Interviewer: The target is a DUF952 domain-containing protein from Dactylosporangium, or possibly one domain of it.

Target sequence: MIVYKILLPAEWAAFQRAGTFTGSPLDRADGFIHLSTAEQVHTTATRYFADEPALVVLSIDTEPFGEAIRWESNKHGTFPHLYSQLPASAVSRTRHITDRADLLGLAD

Starting binder: DSPEEYERYIRMQRRFFREELAELDDDSEEDRELRRAILRILDILEAAEGRTPEEAQALLQEAVRVRKAFGLEFN

In silico complex, binder last:
């Protein structure tokens, strides 16, 4: 199954240099990497990245992670959470987004 | 983490908690307690604004503790 991570361009650059992503400040404070489904990613970009002129959206294959991916619910829905670092090898596609409408109806 | 990343983190949280506050209807003691927690978090974030991550570390950790104690979750 494919899920998505929204990064700032500077975060993507740092991820590429390091070969692994340990989380945003928010991810680290929560203890897991926040991920989105195709149906969730547009709303997440709008709500948490409203002021950002450009985003990098990663397509991530969940298969290699097994139980490190947990589907956890709150009042807004059920979200995939990654309880490990994210290796660059798990990224199957990279989208550079300046129009959040391009995040509607993602398919991989 | 850069100072710019922390400034964005503070700014995103302030917007989030202002929106959460506006959605409360204050018709129960639980909602009134949640309102007080959100206002405390917003005060902490204001005190942390403009500081380096090192200077703000204890403040930001306290905001996380309050948020988690009241089940206020990001997506």
């Amino acid at each position: 199954m494919i899920v998505y991570k929204i990064l700032l361009p500077a975060e993507w650059a740092a991820f590429q240099r390091a070969g692994t992503f340990t989380g945003s400040p928010l991810d680290r404070a929560d203890g897991f990497i926040h991920l989105s489904t195709a149906e969730q990613v547009h709303t997440t970009a709008t709500r948490y990245f409203a002021d950002e002129p450009a985003l990098v959206v990663l397509s991530i294959d969940t298969e290699p992670f097994g139980e490190a991916i947990r589907w956890e619910s709150n009042k807004h829905g059920t979200f995939p959470h990654l309880y490990s670092q994210l290796p660059a090898s798990a990224v199957s596609r990279t989208r550079h987004i300046t129009d959040r409408a391009d995040l509607l109806g993602l398919a991989d | 983490d850069s100072p710019e990343e922390y400034e964005r983190y503070i700014r995103m949280q302030r917007r989030f908690f202002r929106e959460e506050l506006a959605e409360l209807d204050d018709d129960s003691e639980e909602d009134r307690e949640l309102r007080r927690a959100i206002l405390r978090i917003l005060d902490i974030l204001e005190a942390a604004e403009g500081r380096t991550p090192e200077e703000a570390q204890a403040l930001l950790q306290e905001a996380v503790r309050v948020r988690k104690a009241f089940g206020l979750e990001f997506n």

Designer: Nothing here is measured in a lab, so every structure and every effect of a mutation is a computed prediction.

Interviewer: What does E to A at position 73, in the binder's tail loop, do?

Designer: It is predicted to impair binding. E73 hydrogen-bonds to target N74, whereas alanine can only rest against it. Binder N75 gains a contact with target H76, but that apparently does not make up for the lost bond. The starting binder remains the working design.

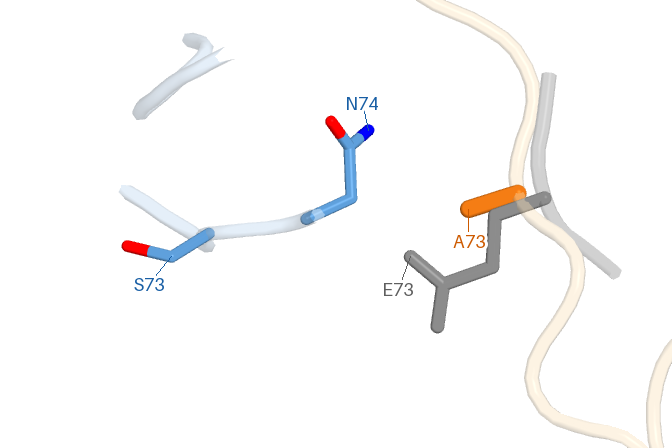
E to A at position 73 beside target S73 and N74, with the old side chain in gray, the new one in orange and target residues in blue. Here and below, any dashes link polar atoms that lie close in one sampled model; the text follows the consensus of the predictions, so the two can differ.

Interviewer: And F to Y at position 16, in the first helix?

Designer: Predicted affinity is higher. The phenylalanine lies against target R47 and Y48. Tyrosine gives up R47 but keeps Y48, and its hydroxyl allows a hydrogen bond to target H76. Other contacts shift too, with binder Y6 gaining a hydrogen bond to target R28. The likely benefit is a new polar anchor that preserves the aromatic packing. This becomes the working design.

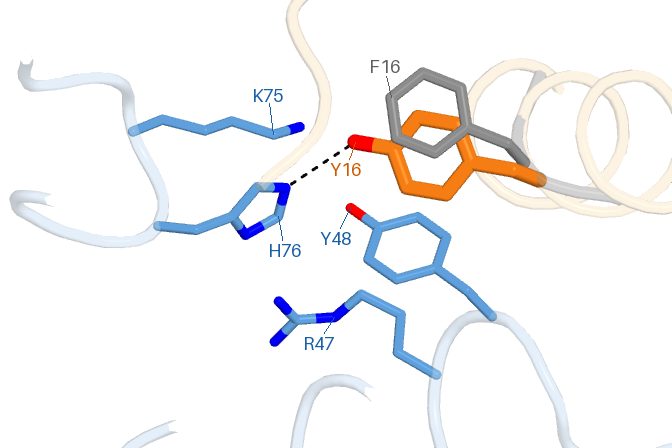
F to Y at position 16, with target R47, Y48, K75 and H76.

Interviewer: How does R to Y at position 15, its neighbor, fare?

Designer: That design is far less likely to bind, by the model. R15 forms a salt bridge with target D51, while tyrosine only grazes target R47. A neutral ring cannot replace the charge pairing, which probably explains the drop. R15 stays.

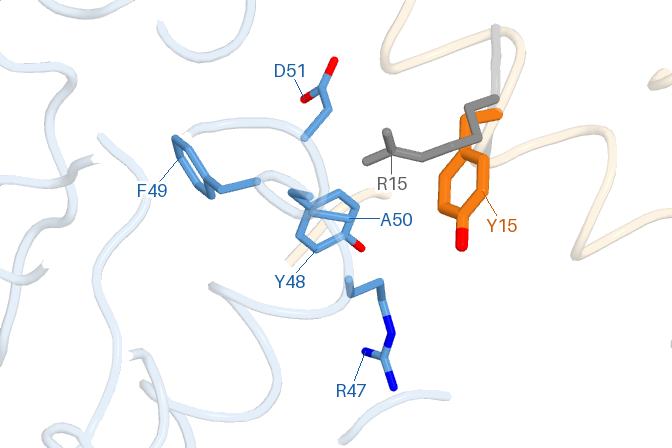
R to Y at position 15, near target R47, Y48 and D51.

Interviewer: What about Y to L at position 6, early in that helix?

Designer: Predicted affinity is much lower. Y6 sits against target P25 and hydrogen-bonds to target R28. Leucine, shorter and without a hydroxyl, makes no lasting contact with the target, and binder R8 also loses its salt bridge to target E52. The site seems to need tyrosine's reach and polar tip, so Y6 is kept.

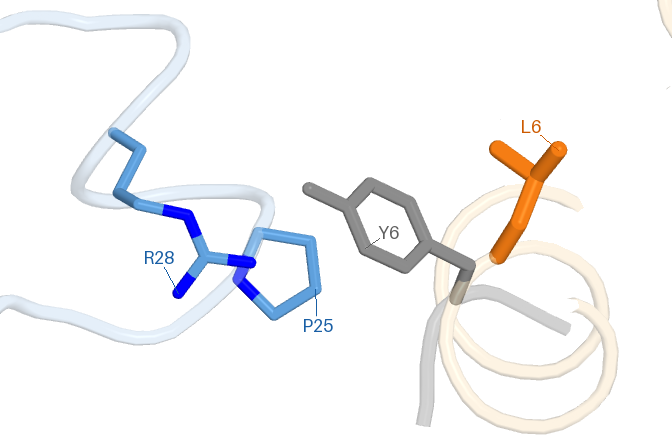
Y to L at position 6, with target P25 and R28.

Interviewer: What happens with E to P at position 5?

Designer: It is predicted to impair binding severely. E5 touches target P25 and E11, despite sharing a charge with the latter. Proline keeps only P25, and binder Y9 loses its contacts with target L8 and E11, including a hydrogen bond. Removing a possible repulsion apparently counts for less than unsettling Y9. Proline may also strain the helix.

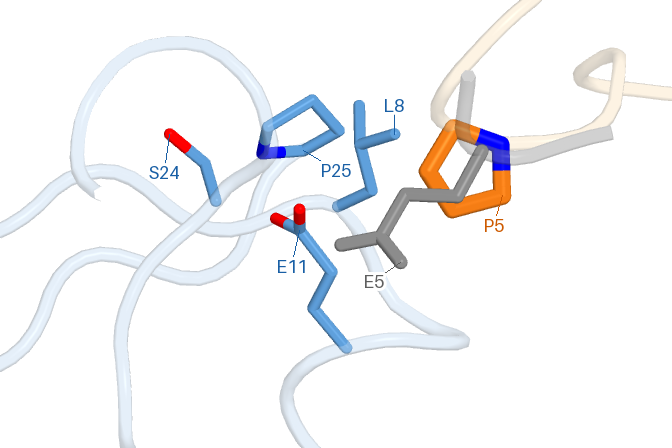
E to P at position 5, among target L8, E11, S24 and P25.

Interviewer: Further along the helix, what does E to Q at position 20 do?

Designer: The design is much less likely to bind, by the model. The salt bridge from E20 to target K75 becomes a neutral hydrogen bond. Farther away, binder Y6 loses its bond to target R28, and binder Y9 leaves target L8. The local change alone does not readily explain so large an effect. The working design is unchanged.

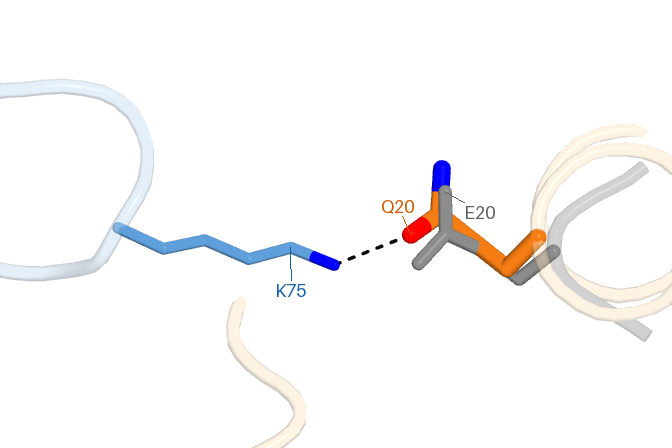
E to Q at position 20, facing target K75.

Interviewer: And E to S at position 5?

Designer: Predicted affinity is lower, though it falls less than with proline. Serine hardly reaches target P25, and binder Y9 again loses target L8 and its hydrogen bond to target E11. Both replacements suggest that the longer glutamate helps seat this end of the helix, so E5 stays.

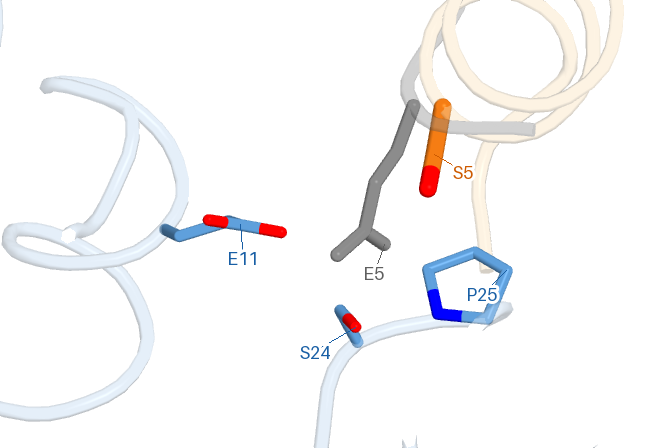
E to S at position 5, with target E11, S24 and P25.

Interviewer: How about E to M at position 20?

Designer: It is predicted to impair binding greatly. Methionine has the length but offers no good polar partner for target K75, which it only brushes. The salt bridge is gone, and binder Y9 also separates from target L8 and E11. A greasy side chain seems poorly suited beside this lysine.

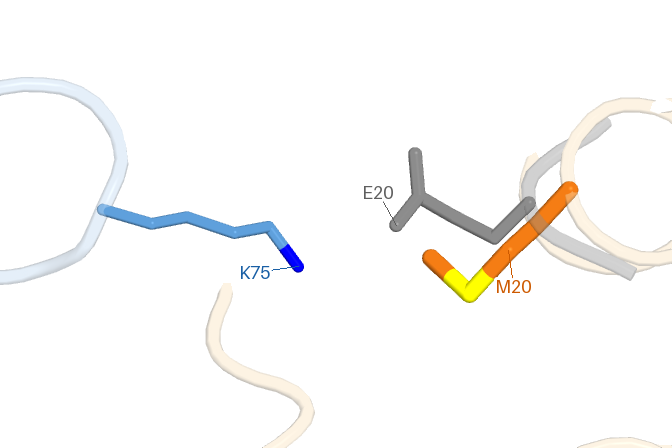
E to M at position 20, next to target K75.

Interviewer: Back in the tail, what comes of E to L at position 73?

Designer: Predicted affinity drops sharply. In the working design E73 rests against target N74, but leucine scarcely meets it. Binder Y6 and Y9 also lose their hydrogen bonds to target R28 and E11. With alanine unfavorable too, this position appears to prefer a polar side chain, and it keeps its glutamate.

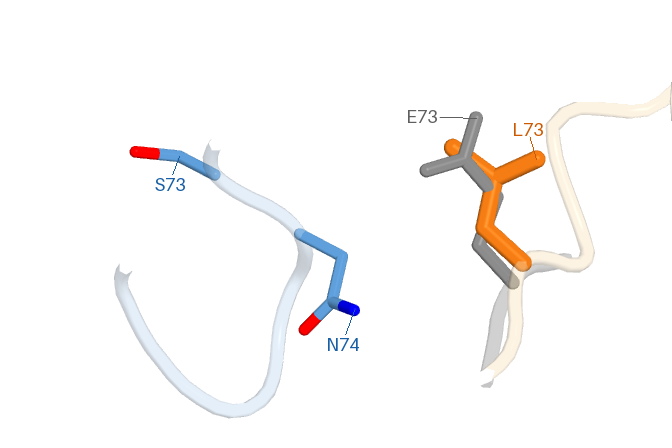
E to L at position 73, beside target S73 and N74.

Interviewer: What does E to R at position 20 give?

Designer: A design far less likely to bind, by the model. Arginine puts a positive charge where glutamate paired with target K75, and it finds no stable contact with the target. Repulsion from the lysine is a plausible cause. Binder Y6 loses its bond to target R28 here as well.

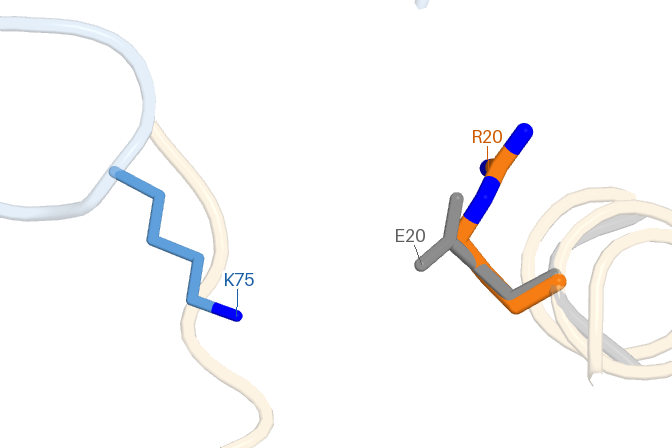
E to R at position 20, with target K75.

Interviewer: And N to R at position 75, the binder's C-terminal residue?

Designer: That is predicted to impair binding. The asparagine's hydrogen bonds include ones to target T44 and R47, and its backbone bonds to target H34 and Y48. Arginine keeps those backbone bonds and lies against target T43, Y48, H76 and F79. However, it loses the bonds to T44 and R47 and brings its charge close to R47. Those costs seem to outweigh a new salt bridge from binder E23 to that same target arginine, so the mutation is dropped.

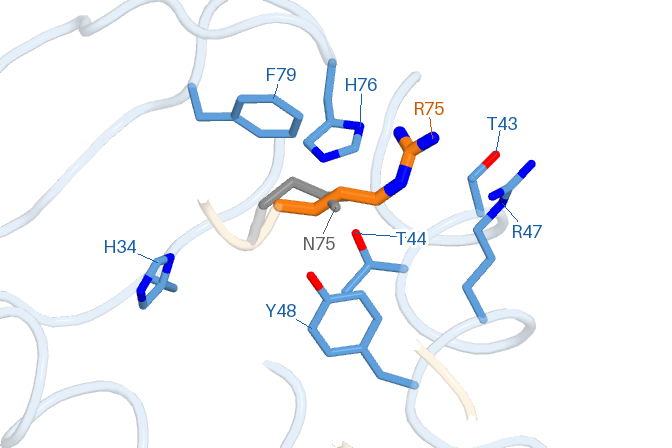
N to R at position 75, surrounded by target H34, T43, T44, R47, Y48, H76 and F79.

Interviewer: What about E to N at position 20?

Designer: Predicted affinity is about the same. Asparagine replaces the salt bridge with a hydrogen bond to target K75, and the other contacts hold. A negative charge therefore seems not to be essential. Glutamine makes the same kind of bond yet fares much worse, perhaps because contacts elsewhere slip with it, though why they slip is unclear. The working design keeps E20.

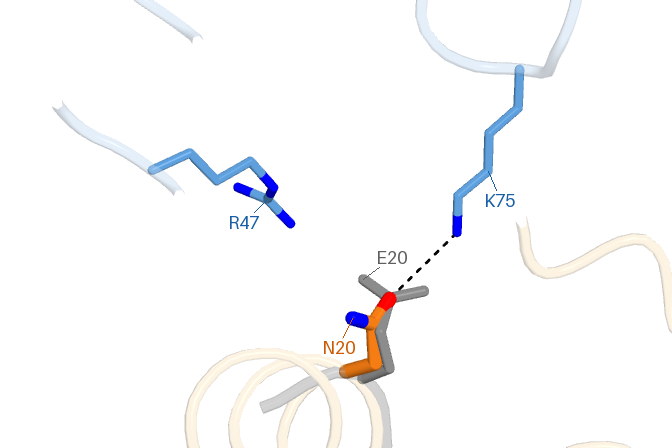
E to N at position 20, near target R47 and K75.

Interviewer: How does Y to D at position 9, in the first helix, turn out?

Designer: It is predicted to impair binding badly. Y9 nestles among target L8, E11, S24, P25, L26 and F49, and hydrogen-bonds to E11. Aspartate retains only P25 and L26, adding a hydrogen bond to the L26 backbone. A small, charged group is probably a poor substitute for a ring in this largely hydrophobic patch.

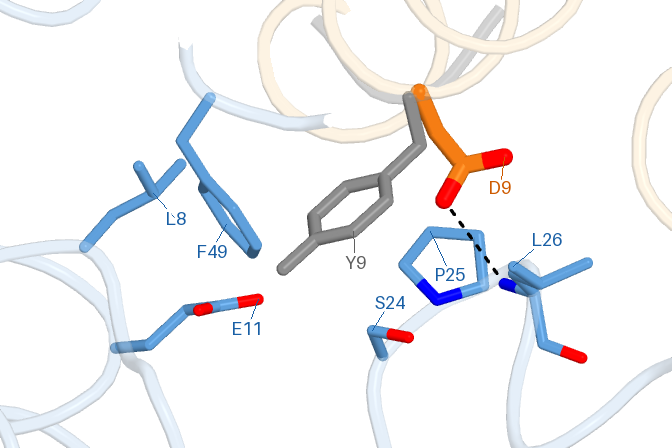
Y to D at position 9, with target L8, E11, S24, P25, L26 and F49.

Interviewer: And Y to S at position 9?

Designer: Predicted affinity is again far lower. Serine touches only target P25. It has a hydroxyl, as tyrosine does, but is too short to carry it to target E11. Since serine is neutral, lost bulk looks like a problem in itself. Y9 stays.

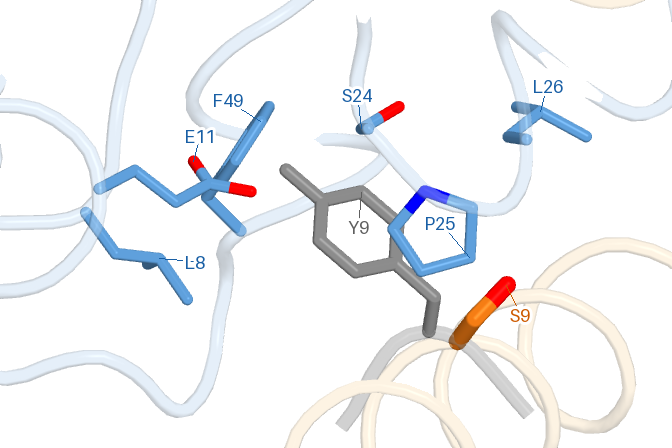
Y to S at position 9, amid target L8, E11, S24, P25, L26 and F49.

Interviewer: What does N to W at position 75 do?

Designer: This design is more likely to bind, by the model. Asparagine packs against target Y48 and F79, and tryptophan extends that to target L26, H34, T44 and F49. It gives up the hydrogen bonds to T44 and R47, while its backbone bonds to target H34 and H81. The bond to the target's Y48 now comes from the backbone of binder F74. A broad, neutral ring seems to fill this aromatic pocket better than asparagine or charged arginine. W75 joins Y16 in the working design.

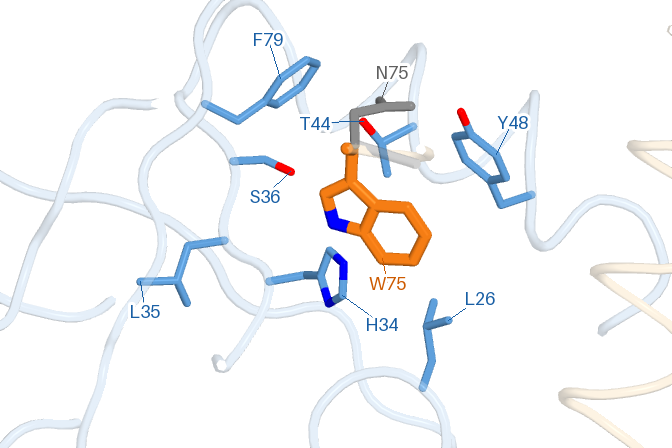
N to W at position 75, with target L26, H34, T44, Y48 and F79 among the residues drawn.

Interviewer: On that background, how does Y to L at position 9 fare?

Designer: Predicted affinity is lower. Leucine holds target P25 and L26 but misses the rest of tyrosine's contacts, including the bond to target E11. Binder M12 also loses target F49, and binder L60 loses target P25. Being hydrophobic is apparently not enough here.

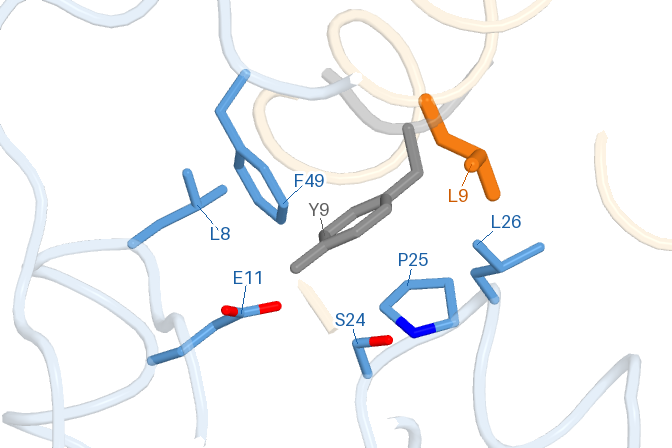
Y to L at position 9, with target L8, E11, S24, P25, L26 and F49.

Interviewer: What about D to Q at position 1, in the binder's opening loop?

Designer: It is predicted to leave binding essentially unchanged. D1 forms a salt bridge with target R28. Glutamine instead leans on target P25 and R28 and hydrogen-bonds to the backbone of target G23. The exchange looks roughly even, and the working design retains D1.

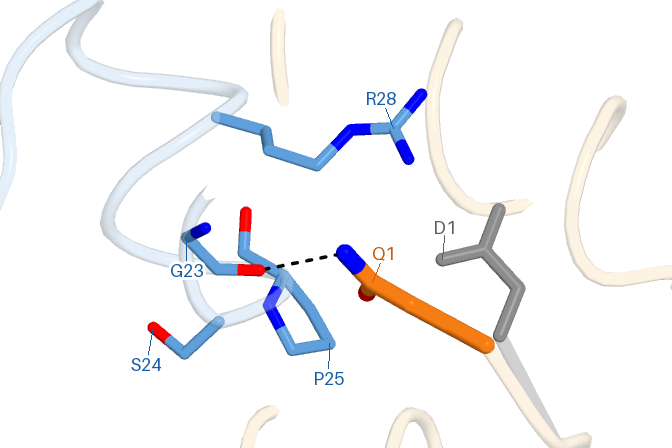
D to Q at position 1, beside target G23, S24, P25 and R28.

Interviewer: And Y to M at position 9?

Designer: The design is less likely to bind, by the model. Like leucine, methionine keeps just target P25 and L26, and binder Y6, M12 and L60 each lose a contact. A flexible chain seemingly cannot cover the surface that the flat ring does.

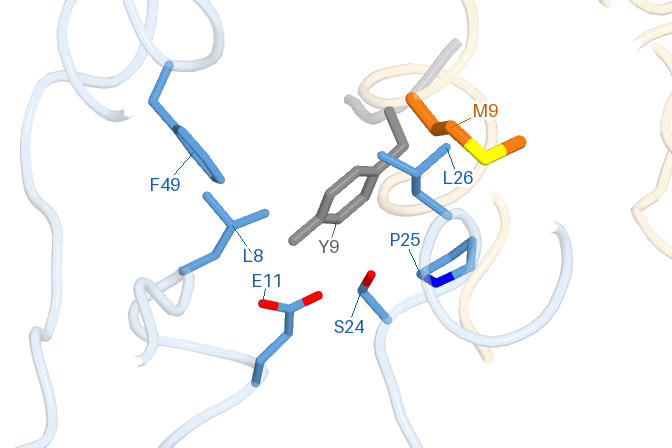
Y to M at position 9, among target L8, E11, S24, P25, L26 and F49.

Interviewer: What happens with Y to Q at position 9?

Designer: It is predicted to impair binding. Glutamine could in principle hydrogen-bond to target E11, but it too contacts only target P25 and L26. Binder M12 and L60 again lose their packing. Every replacement here gives up both the ring's wide contact and the E11 bond, so their separate contributions are uncertain. Y9 is retained.

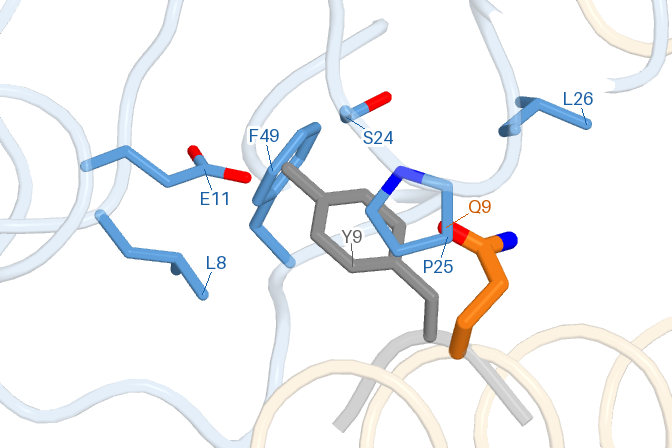
Y to Q at position 9, with target L8, E11, S24, P25, L26 and F49.

Interviewer: Which design comes out best overall?

Designer: The one carrying F to Y at position 16 and N to W at position 75. Its predicted affinity is much higher than the starting binder's, and its interface is modelled with confidence.

Its sequence is: DSPEEYERYIRMQRRYFREELAELDDDSEEDRELRRAILRILDILEAAEGRTPEEAQALLQEAVRVRKAFGLEFW

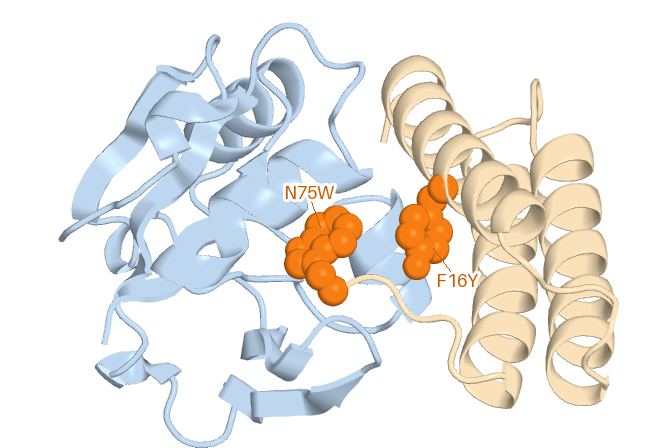
The whole final complex, with the target in pale blue, the binder in pale orange and the side chains that differ from the start as orange spheres.

Interviewer: So what does this target want from a binder?

Designer: The predictions favor aromatic anchors in the first helix and the tail. Tryptophan at binder position 75 fills the pocket around target H34, Y48 and F79. Tyrosines at binder positions 6, 9 and 16 combine packing with hydrogen bonds to target R28, E11 and H76, respectively.

Around those anchors, they favor arginine at 15, near target D51, and glutamate at 5 and 73. Position 20 takes glutamate or asparagine opposite target K75, but not glutamine or methionine, while position 1 tolerates aspartate or glutamine.

They argue against shrinking the tyrosines at 6 and 9, putting proline or serine at 5, making 73 nonpolar, or placing a positive charge at 20 or 75, where it would meet the target's K75 or R47.